# Side-chain changes in a minibinder against bacterial ArsC

The chosen site on bacterial ArsC posed a mixed chemical problem. Aromatic and aliphatic side chains lay beside hydroxyl groups, an aspartate and exposed backbone, so a binder had to cover nonpolar surface while leaving polar groups with partners or access to water.

Target sequence: MQRSVLFLCTGNSCRSILAEATFNALAGQKWRAMSAGSHPTGRVHPRSLALLRREGIATEGLHSKSWTDLSVAPDLVITVCDDAAGEACPAYLGPALRAHWGVEDPAKATGTEAEIDAEFERVYRTLRARIEALFKLPLDRLCDDRAKLKAELDAIAKCK

Starting minibinder, 87 residues: DEEIEELRKEIQELADEVEELVEKNGGKGKSFVFHFRALANYLDDPKSLRELKKYAEEAYEILAKGDEKALKKFKKKFKKFIKRMAQ

This is the structural model for those sequences.
Amino acid sequence: MQRSVLFLCTGNSCRSILAEATFNALAGQKWRAMSAGSHPTGRVHPRSLALLRREGIATEGLHSKSWTDLSVAPDLVITVCDDAAGEACPAYLGPALRAHWGVEDPAKATGTEAEIDAEFERVYRTLRARIEALFKLPLDRLCDDRAKLKAELDAIAKCK
Amino acid sequence: DEEIEELRKEIQELADEVEELVEKNGGKGKSFVFHFRALANYLDDPKSLRELKKYAEEAYEILAKGDEKALKKFKKKFKKFIKRMAQ
Repeated sequence: MQRSVLFLCTGNSCRSILAEATFNALAGQKWRAMSAGSHPTGRVHPRSLALLRREGIATEGLHSKSWTDLSVAPDLVITVCDDAAGEACPAYLGPALRAHWGVEDPAKATGTEAEIDAEFERVYRTLRARIEALFKLPLDRLCDDRAKLKAELDAIAKCK
Repeated sequence: DEEIEELRKEIQELADEVEELVEKNGGKGKSFVFHFRALANYLDDPKSLRELKKYAEEAYEILAKGDEKALKKFKKKFKKFIKRMAQ
């Protein structure tokens, strides 16, 4: 049975898109990521797409969307916004286990084009490291122990 | 509350009927079915459940007629309702 992760942020254009795409590039057959936003911009950020292409990660099918467009209940919900309270997943979506892997919004970065690109890269590397840490866990066993899985997810949030 | 449980049952039955239409139309409205069921289990007051039931009834009529213009308008209206209920 395939399990699902929802990566949630406000705009669904940068952080949650990078997380969804990276997760699916690293996942085996047992896991699949989705992403959504509370106030979707309607477009995936061009720097997100350019970064993923440089990393050789598939970008086909990525789009900015609302969590109201979901048609399945996620098993895990991971918020990646700055403020967990502002991006909380609605409780009615089901008994999903919830964690917060907050990162600063790279779309707010200022400076030269190179400095902005570096900020997108930094956010990507942080999210990738967390996803890699997740896949090092014995997930098959941990999914039967929600308290232990929650603790592991919260510990991962500290990875840089 | 017997009224709440009856409303939940009615909404789940409507969701079953809508789902049959969705299966025949290539999946248009699949997200509505999901949210009808999820909100029916979540909401705990009769007023909100009666409103949800009205949305499920409207979705059924729109999908049964195949009125794509009405479907687009319904989708916008239902999204606002979902967000209001999810607070």

Every structure and effect described here was computed, and no binding measurements were used. Each design was made by changing the current lead and was compared with it.

## The helix 2 and helix 4 contact surface

The first design, L39Q+K83R, altered both of the binder's contacting helices. Leu39 had rested on target Tyr92, while Lys83 had touched target Trp67 and Thr68 and hydrogen-bonded to the backbone of target Ser38. The design was predicted to bind more weakly. Gln39 still met Tyr92. Arg83 kept the backbone bond and added one to target His39, but left Trp67 and Thr68, and binder Ser31 lost target Asp69. The added bond may not have repaid the lost packing, although either change could have been responsible.

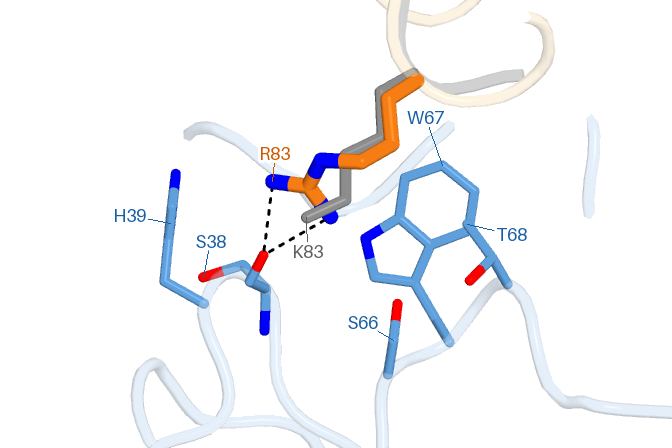
K83R near target Ser38, His39, Trp67 and Thr68, with the old side chain gray, the new one orange and target residues blue. Each close-up shows one of several predicted models, with close polar atoms joined by dashes; the text goes by what most predictions agree on, which may be fewer bonds.

In F34W+K79A, the binder's Phe34 had covered target Leu70, Ser71, Val72, Ala73 and Leu93, and its Lys79 had touched target Thr68. Weaker binding was predicted. Both replacements kept those partners, but binder His35 and Lys83 lost their hydrogen bonds to the target backbone at Leu70 and Ser38, respectively. The larger indole may have shifted the binder, though its effect was not separated from that of Ala79.

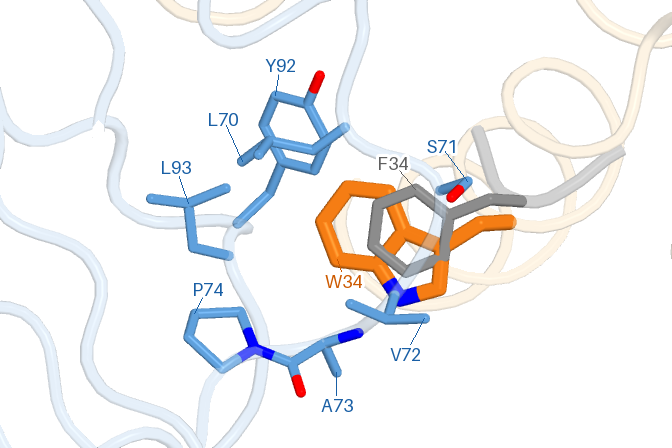
F34W beside target Leu70 through Pro74, Tyr92 and Leu93.

S31N replaced a binder serine that lay against target Asp69. Predicted binding was essentially unchanged. Asn31 kept that contact, reached target Ser71 and hydrogen-bonded to the backbone of target Thr68. Losses elsewhere, between binder Tyr42 and target Ala91 and between binder Lys83 and target Trp67, may have offset the gain.

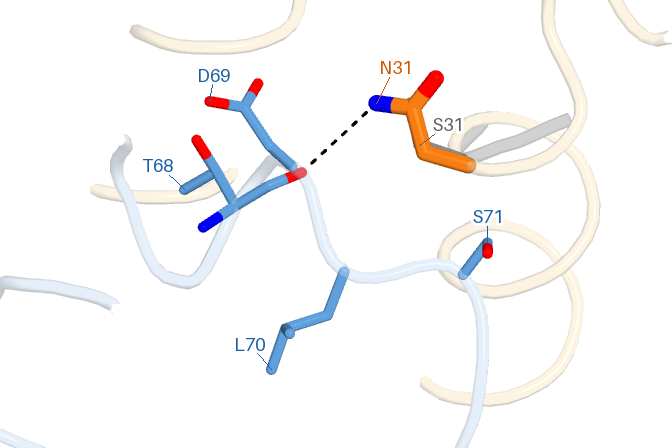
S31N beside target Thr68, Asp69, Leu70 and Ser71.

## Helix 2 along the target loop and Tyr92

K30L+Y42W changed the two ends of helix 2's contact strip, where Lys30 had touched target Ser71 and Tyr42 had met target Ala91 and Tyr92. This design was predicted to bind about as tightly as the current lead. Both new residues kept the old partners, suggesting tolerant positions. Binder Lys75 also formed a salt bridge with target Asp69, without evident benefit.

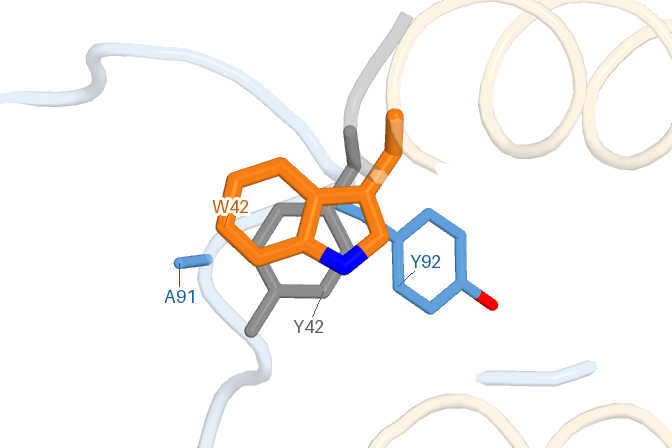
Y42W next to target Ala91 and Tyr92.

F34H+Y42I replaced the binder rings that had covered the target's Leu70–Ala73 loop and Leu93, and its Ala91 and Tyr92, respectively. It was predicted to bind far more weakly, and no reliable bound structure emerged. A smaller, more polar imidazole plausibly suited the largely nonpolar patch poorly, but Ile42 may also have contributed.

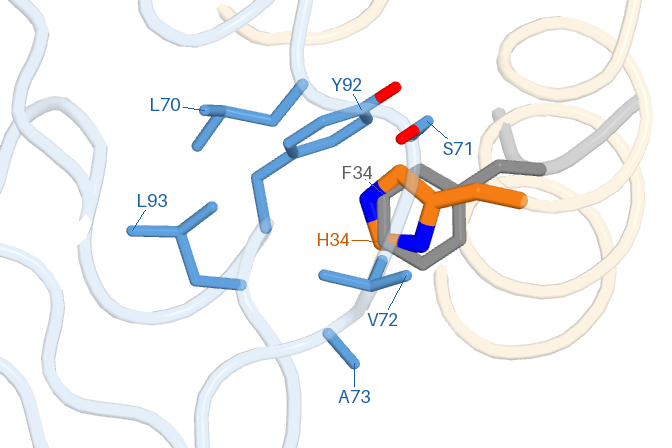
F34H with target Leu70 through Ala73, Tyr92 and Leu93.

Y42R changed only the binder tyrosine beside target Ala91 and Tyr92. The prediction showed no appreciable difference in binding. Arg42 retained Tyr92 alone, and the Lys75 salt bridge reappeared, while binder Phe34 lost target Leu70 and binder Lys83 lost target Trp67. An aromatic ring thus seemed unnecessary here, perhaps because arginine can also lie against a tyrosine.

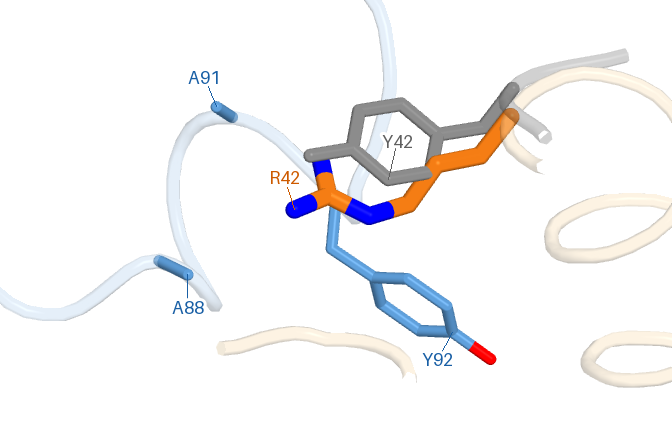
Y42R near target Ala88, Ala91 and Tyr92.

K30R lengthened the binder's basic side chain at target Ser71. Binding was predicted to stay about level. Arg30 made the same contact, and binder Lys75 again paired with target Asp69. Touching this serine apparently demanded little specific chemistry.

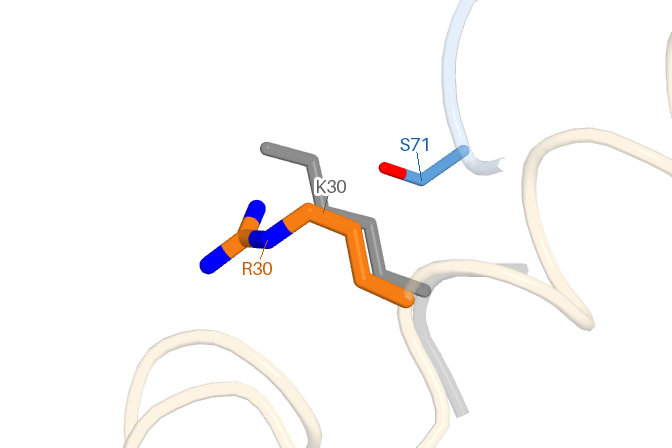
K30R beside target Ser71.

F34N+A38H replaced the binder's loop-covering phenylalanine and an alanine that sat against target Tyr92. The pair was predicted to bind much more weakly, leaving no dependable placement on the target. Asparagine would offer little nonpolar surface, and histidine might crowd Tyr92. Either could explain the result.

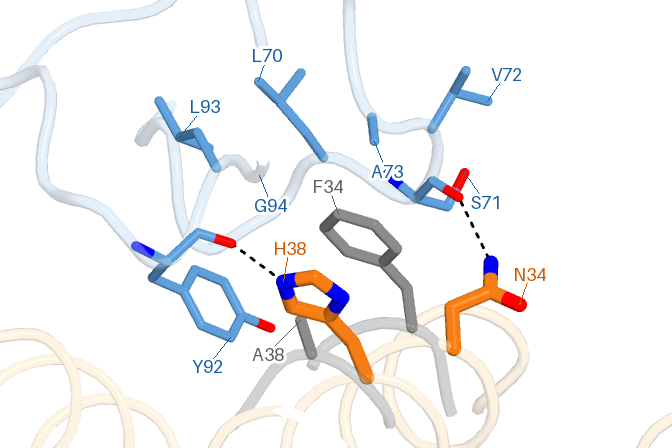
F34N+A38H facing target Leu70 through Ala73 and Tyr92 through Gly94.

F34W+L39G paired the same binder phenylalanine with the leucine resting on target Tyr92. Predicted binding was far weaker, and the complex could not be modelled with confidence. Trp34 had remained docked when paired with Ala79, which cast suspicion on Gly39. Glycine removes side-chain packing and tends to destabilize helices, though it was never tested alone.

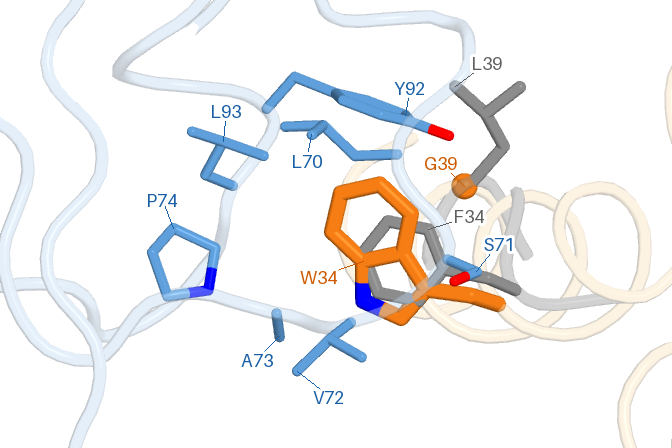
F34W+L39G near target Leu70 through Pro74, Tyr92 and Leu93.

K30Q+H35M changed the binder's lysine at target Ser71 and its central histidine. His35 had touched target Thr68 and Tyr92 and hydrogen-bonded to Tyr92 and to the backbone of Thr68 and Leu70. This design was predicted to bind far more weakly and had no trustworthy docked structure. Since position 30 had accepted leucine and arginine, the likelier cause was methionine's inability to replace those bonds.

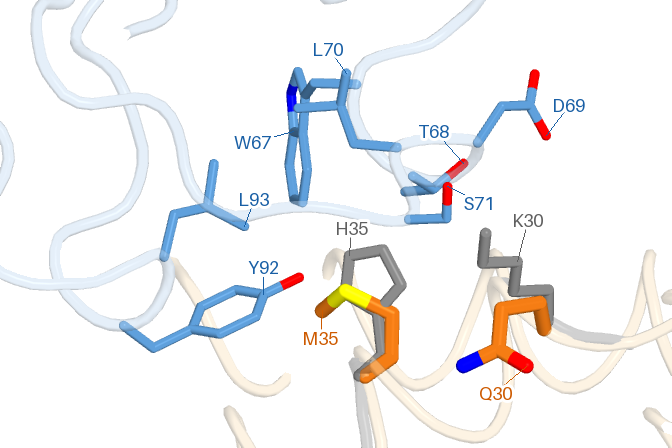
K30Q+H35M laid onto the earlier design's pose, with target Trp67 through Ser71, Tyr92 and Leu93.

## Helix 1

E20K reversed the charge of a binder residue that had no persistent target contact. Predicted binding hardly moved. Lys20 likewise stayed clear of the target, which probably explained the indifference.

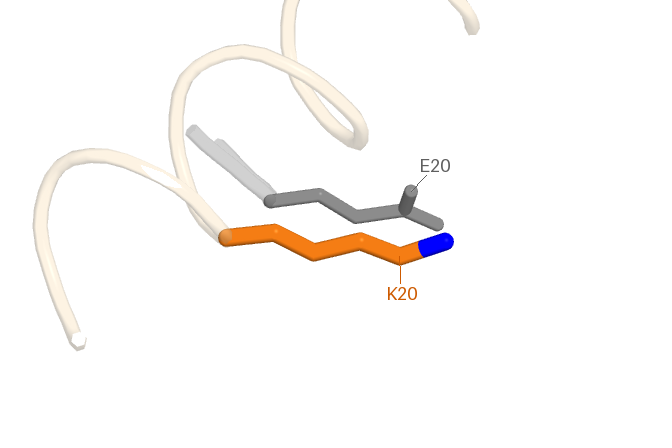
E20K, with no target residue close enough to be drawn.

## Helix 2 opposite Asp69 and Tyr92

S31Y+A38Y enlarged two small binder residues, which had touched target Asp69 and Tyr92, respectively. The design was predicted to bind much more weakly, and its position on the target was uncertain. Bulky rings may have held the helix off the surface. Both designs that enlarged Ala38 fared badly, but each carried another change.

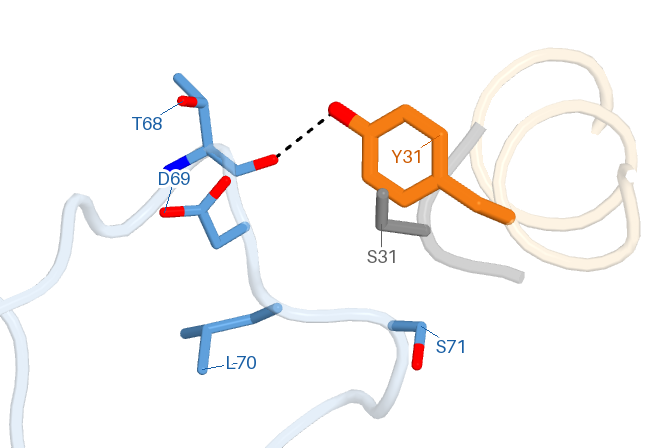
S31Y beside target Thr68 through Ser71.

S31L placed a nonpolar side chain where the binder's serine had met target Asp69. Its predicted binding was comparable to that of the current lead, still the starting design. Leu31 touched target Ser71 instead, and binder Ala86 lost target Pro90. Position 31 evidently accepted medium-sized residues of either polarity.

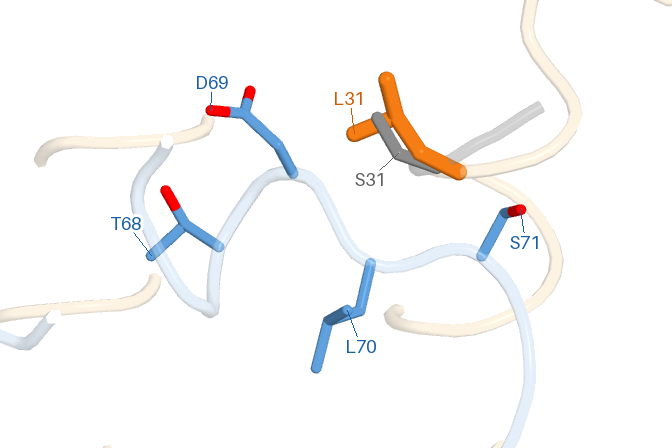
S31L with target Thr68, Asp69, Leu70 and Ser71.

## Helix 4 at Trp67 and Thr68

F36I+K83M combined a binder position lacking stable target contacts with the lysine that touched target Trp67 and Thr68 and bonded to the backbone of target Ser38. It was predicted to bind more tightly and became the current lead. Met83 kept the packing without the hydrogen bond, while Ile36 remained out of contact. Binder Ala86 lost target Pro90, and the Lys75 salt bridge returned, although it had accompanied no gain earlier. Uncharged methionine may have been easier to bury against tryptophan, but an indirect effect of Ile36 could not be excluded.

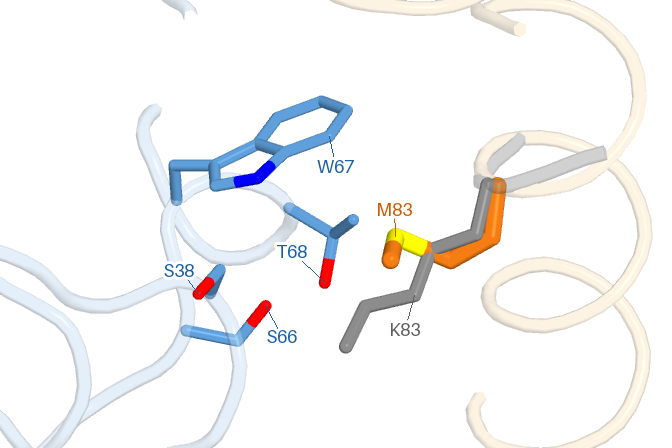
K83M near target Ser38, Ser66, Trp67 and Thr68.

I82L, added to this lead, replaced a binder isoleucine touching target Trp67, Thr68 and Tyr92. Tighter binding was predicted, and the change was kept. Leu82 touched only Thr68. Binder Ala86 regained target Pro90 but lost Tyr92, and binder Met83 lost Thr68. These contacts did not explain the gain, though leucine's greater helix propensity may have helped.

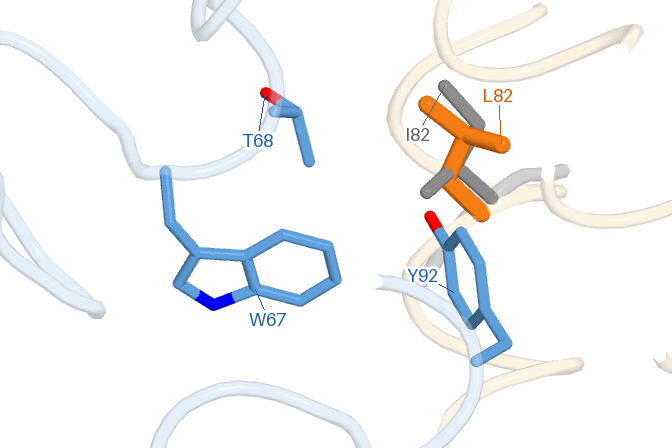
I82L beside target Trp67, Thr68 and Tyr92.

## Requirements of the site

The best design carried F36I+K83M+I82L. It had a confidently modelled interface and was predicted to bind far more tightly than the starting design.

Final sequence: DEEIEELRKEIQELADEVEELVEKNGGKGKSFVFHIRALANYLDDPKSLRELKKYAEEAYEILAKGDEKALKKFKKKFKKFLMRMAQ

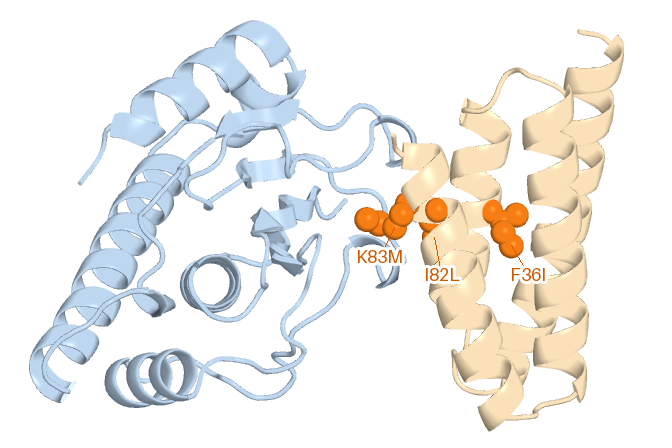
The final complex, with the target pale blue, the binder pale orange and side chains that differ from the start as orange spheres.

The predictions favored keeping the center of binder helix 2: Phe34 over the target loop and Leu93, His35 bonded to the target backbone and Tyr92, and small Ala38 and nonpolar Leu39 against Tyr92. This reading rested on paired changes. On helix 4, they favored leucine at 82 and, together with Ile36, methionine at 83 against target Trp67. Binder positions 30, 31 and 42 tolerated several substitutions without gain, and an added hydrogen bond or salt bridge did not ensure tighter predicted binding. The changes to avoid appeared to be polar or larger residues at 34, loss of hydrogen bonding at 35, bulk at 38, and glycine or glutamine at 39.